Side-chain swaps in an antibody Fv against a DUF503 domain-containing protein

The target is a DUF503 domain-containing protein: MFTGILELDLLLGDVHSLKEKRTVVRPIVSEVRRRFEVAVAEVGHLQLHRRSLIGVAVVAPDAAHCRRVLDACERWVVARPEIEVLSAHQRLVGDDDEFEAPDVGDDEPSFAQPRQRPGEEDQP

The starting Fv, numbered sequentially along each chain: VH: QVQLVQSGAEVKKPGASVKVSCKAFGYDFTENLIHWVRQAPGQGLEWVGWIEPDGGATNYAQKFQGRVTMTRDTSISTAYMELSRLRSDDTAVYYCARFDYLYNNFDIWGQGTMVTVSS VL: DIQMTQSPSSVSASVGDRVTIACRASESHRDYLNWYQQRPGKAPQLLIYAASTLHSGVPSRFSGSGSGTDFTLTINSLQPEDFATYYCQQEHNLIATFGGGTKLEIK

Computed backbone of the complex, before any changes:
Amino acid sequence: MFTGILELDLLLGDVHSLKEKRTVVRPIVSEVRRRFEVAVAEVGHLQLHRRSLIGVAVVAPDAAHCRRVLDACERWVVARPEIEVLSAHQRLVGDDDEFEAPDVGDDEPSFAQPRQRPGEEDQP
Amino acid sequence: QVQLVQSGAEVKKPGASVKVSCKAFGYDFTENLIHWVRQAPGQGLEWVGWIEPDGGATNYAQKFQGRVTMTRDTSISTAYMELSRLRSDDTAVYYCARFDYLYNNFDIWGQGTMVTVSS
Amino acid sequence: DIQMTQSPSSVSASVGDRVTIACRASESHRDYLNWYQQRPGKAPQLLIYAASTLHSGVPSRFSGSGSGTDFTLTINSLQPEDFATYYCQQEHNLIATFGGGTKLEIK
């Protein structure tokens, strides 16, 4: 079993508030989830108006499937006119001998320790 | 029945402009990029650029930057490519093709539009 | 930009022959190498994608192989309808690059 992880560091154009940022980022997150059936969320730069870090995760029986899905997510996001992709970083977490496919040098961002709020849609 | 249907052949003089249309059938036009690719007589395939139909974003090959404009009308599922300041070496068949994000290929091509530029 | 080199530029063969066409990329980008068939006067048609996967409806006499920068298309037991020009293609950051083409002539 393999888990594929993609981090997309986005620059947003002409955004001047966190409220305005959400109107740009939320549709992107929603479309990636719908099109590619992946786990996806904003996981960093949460307090920056013009930056967003998007995390994507997929599980599959083989590494090639994970890479294909993550590459498709990346390609779709690159085509969005409202944002610019500053960097993309992918890695694989598999059985003990498969773990990383860096796209950008030796930069090793830890998993953004997302203390995801319990009950995203189900808890008031 | 997924298909792309292009406008008919065009004959133009140097310095004119041409606008080729590409109408999509059988799928949600807003879900995929449309790429434009041309082929001069007896020559290979040359990428011109793409348009994203939902948002209207475009990306053009540097060779065509400043001369090509890609647009769309989502209400009639139609993409357009306009090439200005035509010259004789723009004579080619112009194709539109649908890009598949997941499989990274062009699975559907239009039939092609011959554009002839002659004095 | 990726440069794609195909060889040979043309090949002449008989029905039933095995033909191999090579494609070389100037740099390696995620093995999303595609092959297209173009019959005279027709649009290109997808033949093989991801280096080795046959598109729906493509006869099993076609196969693709390779990785990194070196890829091949093989046609086993050549048929008269295989008379066409074949193109390899890669994409990087949504920019498509095509090889120069290989014209296959049936003797």

Every structure here, and every gain, loss or tie, is a computational estimate rather than a measurement.

Round 1 tests heavy Tyr103Glu/light Leu94Met. The tyrosine, in CDR-H3, rests against target Arg68, and the leucine, in CDR-L3, against target Arg75 and Ala79. The pair ranks worse than the start, which remains the parent sequence, the best design so far and the base for the next swap. Heavy Glu103 forms a salt bridge with Arg68, while light Met94 keeps Arg75 but loses Ala79. The new charge pair may not repay the lost packing, though neither swap can be blamed alone.

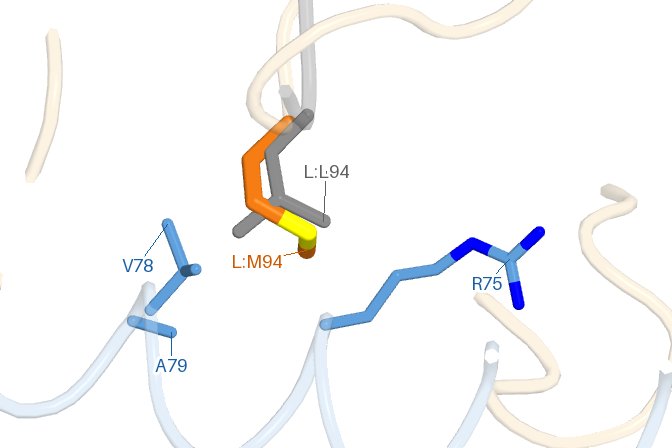
Light Leu94Met beside target Arg75, Val78 and Ala79, with the old side chain gray, the new one orange and the target's residues blue. Dashes in these pictures mark polar contacts in a single prediction; some don't hold up in repeat predictions, and the text doesn't count them.

Round 2 tries heavy Tyr101Gln. This CDR-H3 tyrosine lies against the target's helical residues Phe36, Arg75 and Trp76, with a backbone hydrogen bond to Arg75. The swap is predicted to destabilize the complex severely. No reliable binding geometry emerges, but glutamine probably lacks the broad, flat surface that suits two aromatic neighbors and an arginine.

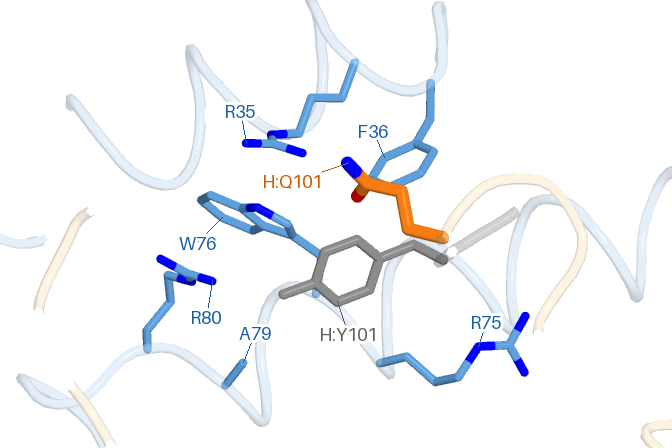
Heavy Tyr101Gln laid onto the parent's pose, near target Phe36, Arg75 and Trp76.

Round 3 combines heavy Phe99Glu/Tyr101Leu, replacing that same tyrosine and a second CDR-H3 ring that contacts target Arg75. The variant scores far below the parent sequence and cannot be placed on the target with confidence. Leucine keeps hydrophobicity and glutamate could in principle pair with arginine, so the result suggests that ring shape matters, without separating the two positions.

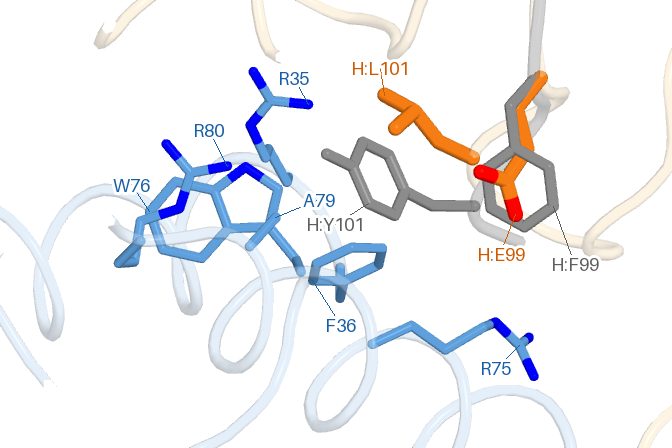
Heavy Phe99Glu/Tyr101Leu laid onto the parent's pose, near target Phe36, Arg75 and Trp76.

In round 4, heavy Tyr101Asp puts an acid where the ring meets target Phe36, Arg75 and Trp76. The predicted effect is strongly negative, and the pose is uncertain. Even with an arginine nearby, a short carboxylate is probably costly to bury and leaves the ring's space unfilled.

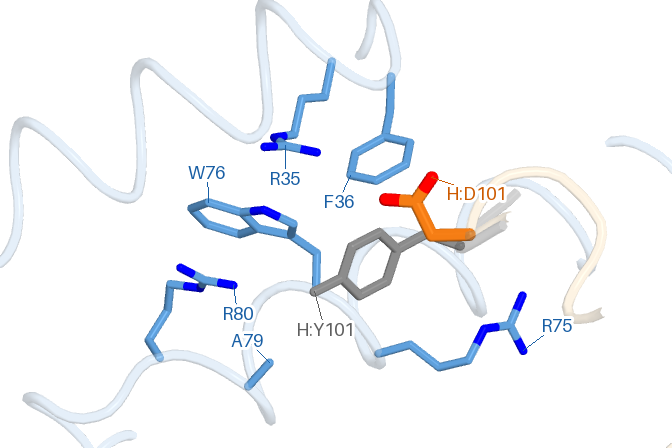
Heavy Tyr101Asp laid onto the parent's pose, near target Phe36, Arg75 and Trp76.

Round 5 makes heavy Leu102Tyr/light Tyr32Asn. The CDR-H3 leucine nestles against target Arg68 and Val69, while the CDR-L1 tyrosine touches and hydrogen-bonds to target Asp71. This design is predicted to bind far worse, with no dependable arrangement to inspect. Crowding at heavy 102, lost contact at light 32, or both could be responsible.

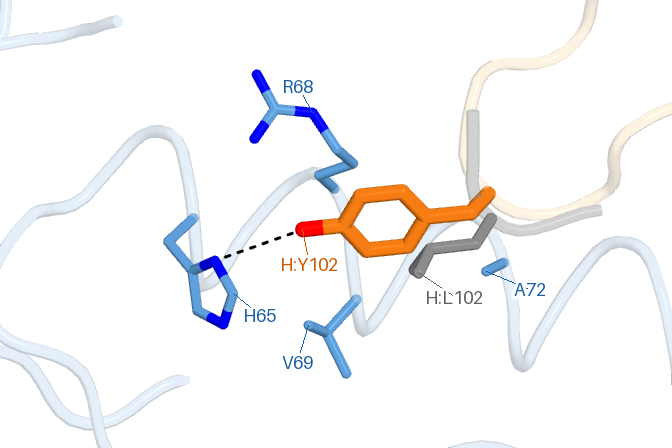
Heavy Leu102Tyr with target His65, Arg68, Val69 and Ala72.

Round 6 changes only the leucine that meets target Arg68 and Val69, with heavy Leu102Ala. It ranks far worse, and its placement is unresolved. Alanine trims away most of the side chain, so the likely lesson is that this helical patch needs a hydrophobic group long enough to reach it.

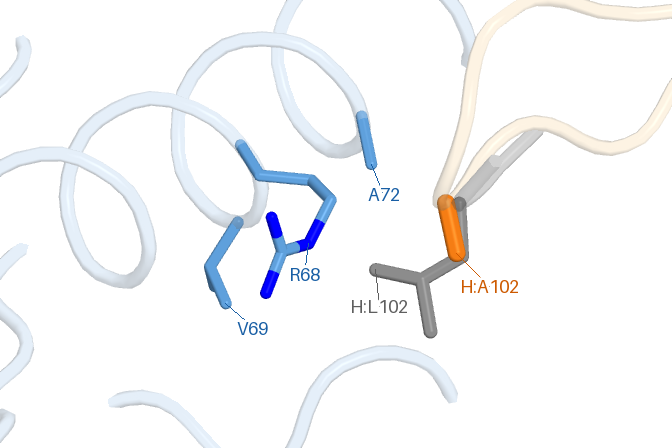
Heavy Leu102Ala with target Arg68, Val69 and Ala72.

Round 7 moves to CDR-H2 with heavy Trp50Met, where the indole covers target Ala79. The swap is predicted to destabilize the complex greatly and yields no trustworthy pose. Methionine is hydrophobic too, but its flexible chain presumably cannot replace a rigid platform for the small alanine.

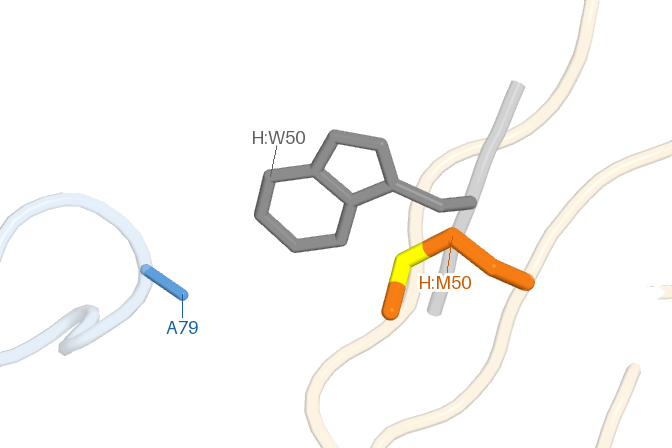
Heavy Trp50Met with target Ala79.

Round 8 tests light Tyr32Asp, replacing the ring that contacts and hydrogen-bonds to target Asp71. The predicted effect is positive, and the variant becomes the parent sequence. The pose shifts, and light Asp32 forms a salt bridge with target Arg68. Heavy Leu102 gains a backbone hydrogen bond to that arginine, and light Glu91 settles against target Arg75. An acid plausibly suits this arginine-rich face well enough to offset two like-charge approaches: light Asp32 to target Asp71, and light Arg30 to target Arg67.

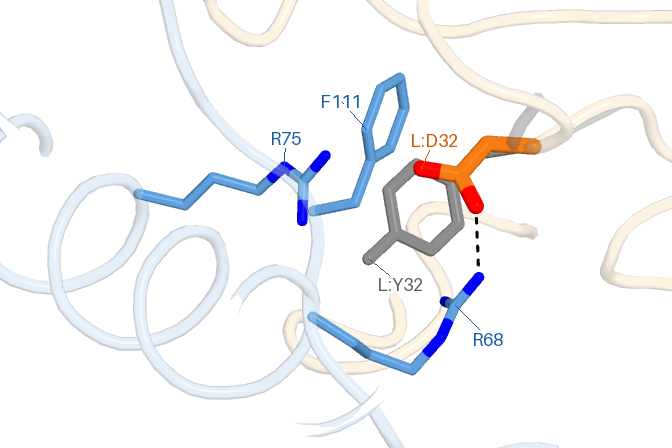
Light Tyr32Asp near target Arg68, Arg75 and Phe111, with the earlier binder laid onto the variant's pose.

Round 9 makes light His29Ile, at a CDR-L1 position with no consistent target contact. The design scores far below the parent sequence and has no reliable pose. The contacts do not explain this, though the histidine might help shape its loop.

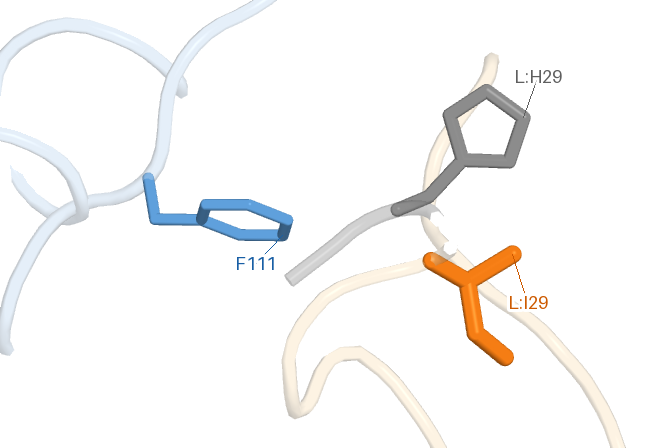
Light His29Ile laid onto the parent's pose, near target Phe111.

Round 10 pairs light Asp32His/Ala50Gly. The aspartate bridges to target Arg68 and sits near target Asp71, while the CDR-L2 alanine only grazes Arg68. Predicted binding is far worse, and the geometry is uncertain. Removing the negative charge may hurt, or glycine may loosen its loop; this round cannot tell them apart.

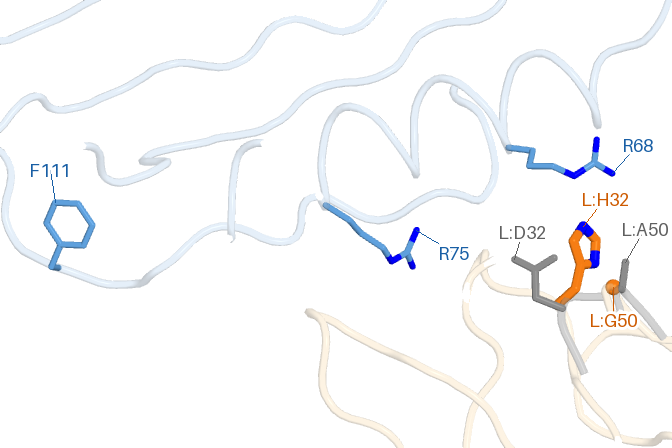
Light Asp32His/Ala50Gly with target Arg68, Arg75 and Phe111.

Round 11 tries heavy Gly55Val/light His55Gly. The CDR-H2 glycine just brushes target Pro81, and the CDR-L2 histidine has no regular partner on the target. The variant ranks about level with the parent sequence and is not kept. Heavy Val55 now leans on Pro81, and in a shifted pose light Arg30 gains a salt bridge to target Glu74 and moves clear of target Arg67. However, target Arg68 loses its hydrogen bond with heavy Leu102 and its salt bridge with light Asp32. The gains and losses may simply cancel.

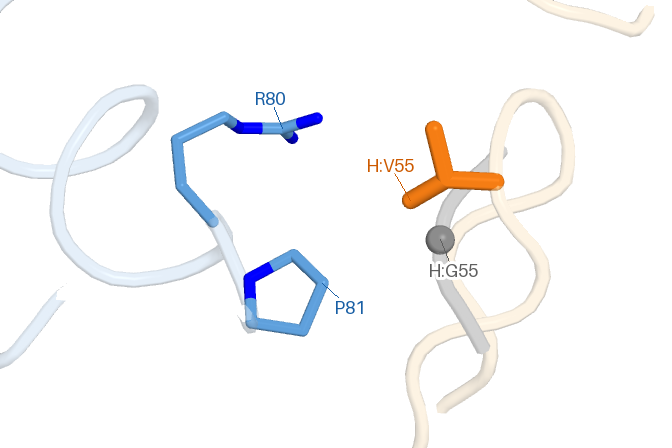
Heavy Gly55Val with target Arg80 and Pro81.

Round 12 introduces heavy Leu33Ser/Tyr103Trp. The CDR-H1 leucine makes marginal contact with target Ala79, and the tyrosine lies along target Arg68. Together the swaps have a large negative predicted effect, leaving no confident picture of the complex. Serine might remove hydrophobic support near Ala79, or tryptophan might be too bulky beside Arg68.

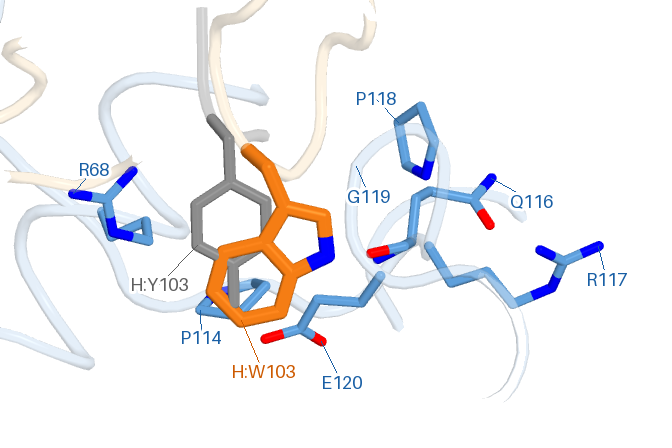
Heavy Tyr103Trp laid onto the parent's pose, near target Arg68, Pro114 and Gln116 to Glu120.

Round 13 tests light His55Gln/Glu91Ile. The histidine makes no lasting target contact, whereas the CDR-L3 glutamate presses against target Arg75 and forms a salt bridge with it. The pair is predicted to stabilize the complex, and both swaps enter the parent sequence. Neither new residue steadily touches the target. Instead the pose shifts and heavy Asn104 gains a hydrogen bond to Arg75, while target Arg68 loses its hydrogen bond with heavy Leu102 and its salt bridge with light Asp32. Removing the glutamate may let Arg75 settle among other partners, but neither swap is tested alone.

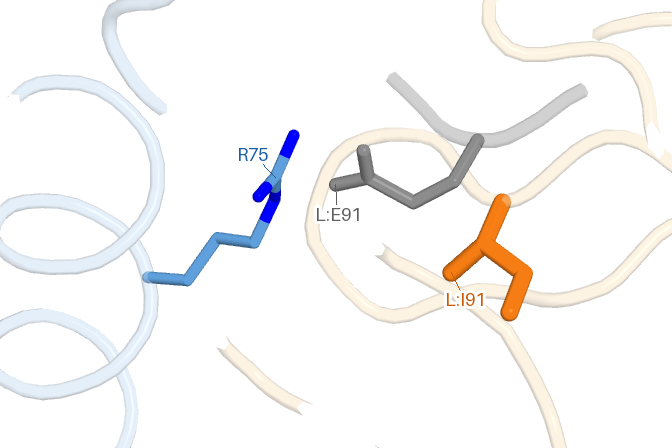
Light Glu91Ile with target Arg75.

In round 14, light Asn93Arg alters a CDR-L3 residue that only skims target Ala112. The predicted effect is neutral, so the parent sequence stands. The arginine finds no steady partner, and as the pose shifts, heavy Tyr101 loses a hydrogen bond it had with target Arg80. This position appears peripheral.

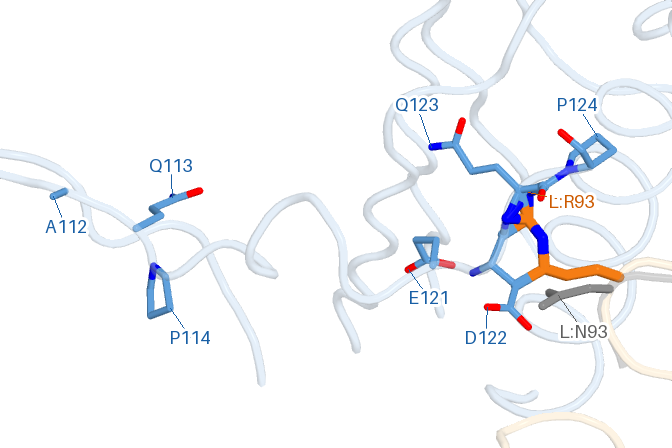
Light Asn93Arg with target Ala112 to Pro114 and Glu121 to Pro124.

Round 15 makes heavy Glu52Asn in CDR-H2, where the glutamate lies against target Arg80 in a salt bridge. The variant scores above the parent sequence and replaces it. Heavy Asn52 hydrogen-bonds to the backbone of target Ala79, and in the shifted pose heavy Asp54 takes over the salt bridge to Arg80, while heavy Tyr101 loses its hydrogen bond to that arginine. The shorter, neutral amide probably helps by engaging the backbone while a neighboring acid still satisfies the charge.

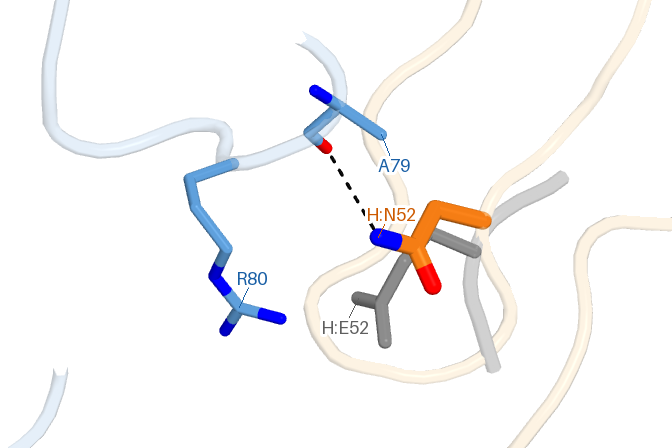
Heavy Glu52Asn with target Ala79 and Arg80.

Round 16 tries heavy Glu31Trp. This CDR-H1 glutamate forms salt bridges with target Arg34 and Arg35, plus a backbone hydrogen bond to Arg35. The design is predicted to bind about as well as the parent sequence and is not carried forward. Tryptophan keeps the backbone bond and lies against both arginines, so ring packing seems to compensate for the lost charge pairing.

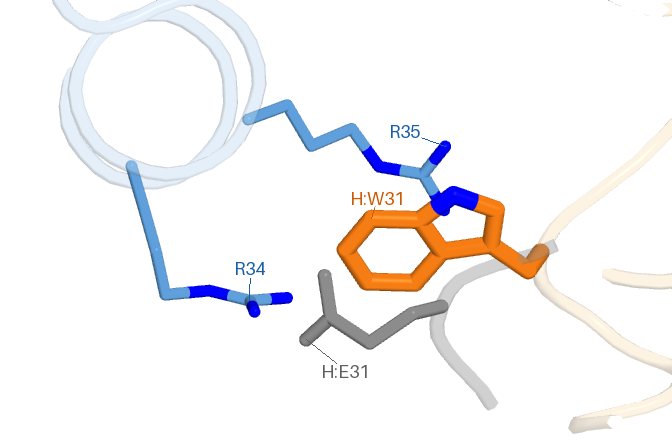
Heavy Glu31Trp with target Arg34 and Arg35.

The best design overall comes from round 15. It carries heavy Glu52Asn and light Tyr32Asp/His55Gln/Glu91Ile, has a confidently modelled interface, and is predicted to bind far better than the start.

Its sequence is: VH: QVQLVQSGAEVKKPGASVKVSCKAFGYDFTENLIHWVRQAPGQGLEWVGWINPDGGATNYAQKFQGRVTMTRDTSISTAYMELSRLRSDDTAVYYCARFDYLYNNFDIWGQGTMVTVSS VL: DIQMTQSPSSVSASVGDRVTIACRASESHRDDLNWYQQRPGKAPQLLIYAASTLQSGVPSRFSGSGSGTDFTLTINSLQPEDFATYYCQQIHNLIATFGGGTKLEIK

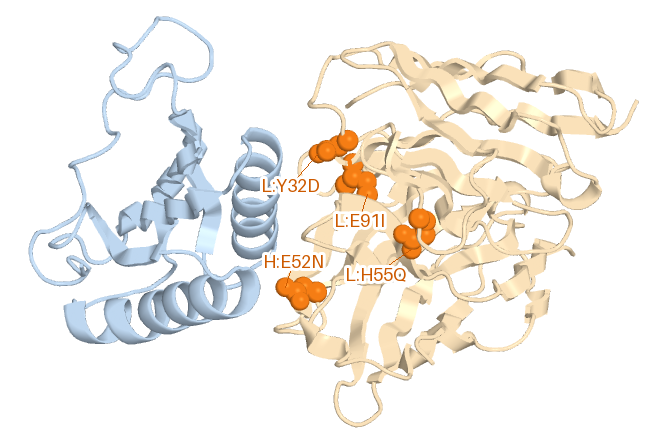
The whole final complex, with the target pale blue, the binder pale orange and the side chains that differ from the start as orange spheres.

Against this target, the predictions favor an aromatic and hydrophobic core from the heavy chain: Tyr101 against target Phe36, Arg75 and Trp76, Leu102 against target Arg68 and Val69, and Trp50 over target Ala79. Heavy Leu33, Phe99 and Tyr103 and light Leu94 add packing, although the case for keeping them rests on paired swaps.

Around that core, they favor well-placed polar groups. An aspartate at light 32 pairs with target Arg75 in the final model, where heavy Asn104 also hydrogen-bonds to it. An asparagine at heavy 52 engages the target backbone, leaving target Arg80 to heavy Asp54. Isoleucine at light 91 is favored together with glutamine at light 55, and heavy 31 accepts either glutamate or tryptophan.

The predictions argue against shrinking the core side chains, making heavy 101 an amide or an acid, or putting isoleucine at light 29. They also caution against offering every target arginine another acid, since two of the three steps that rank better remove a salt-bridging glutamate.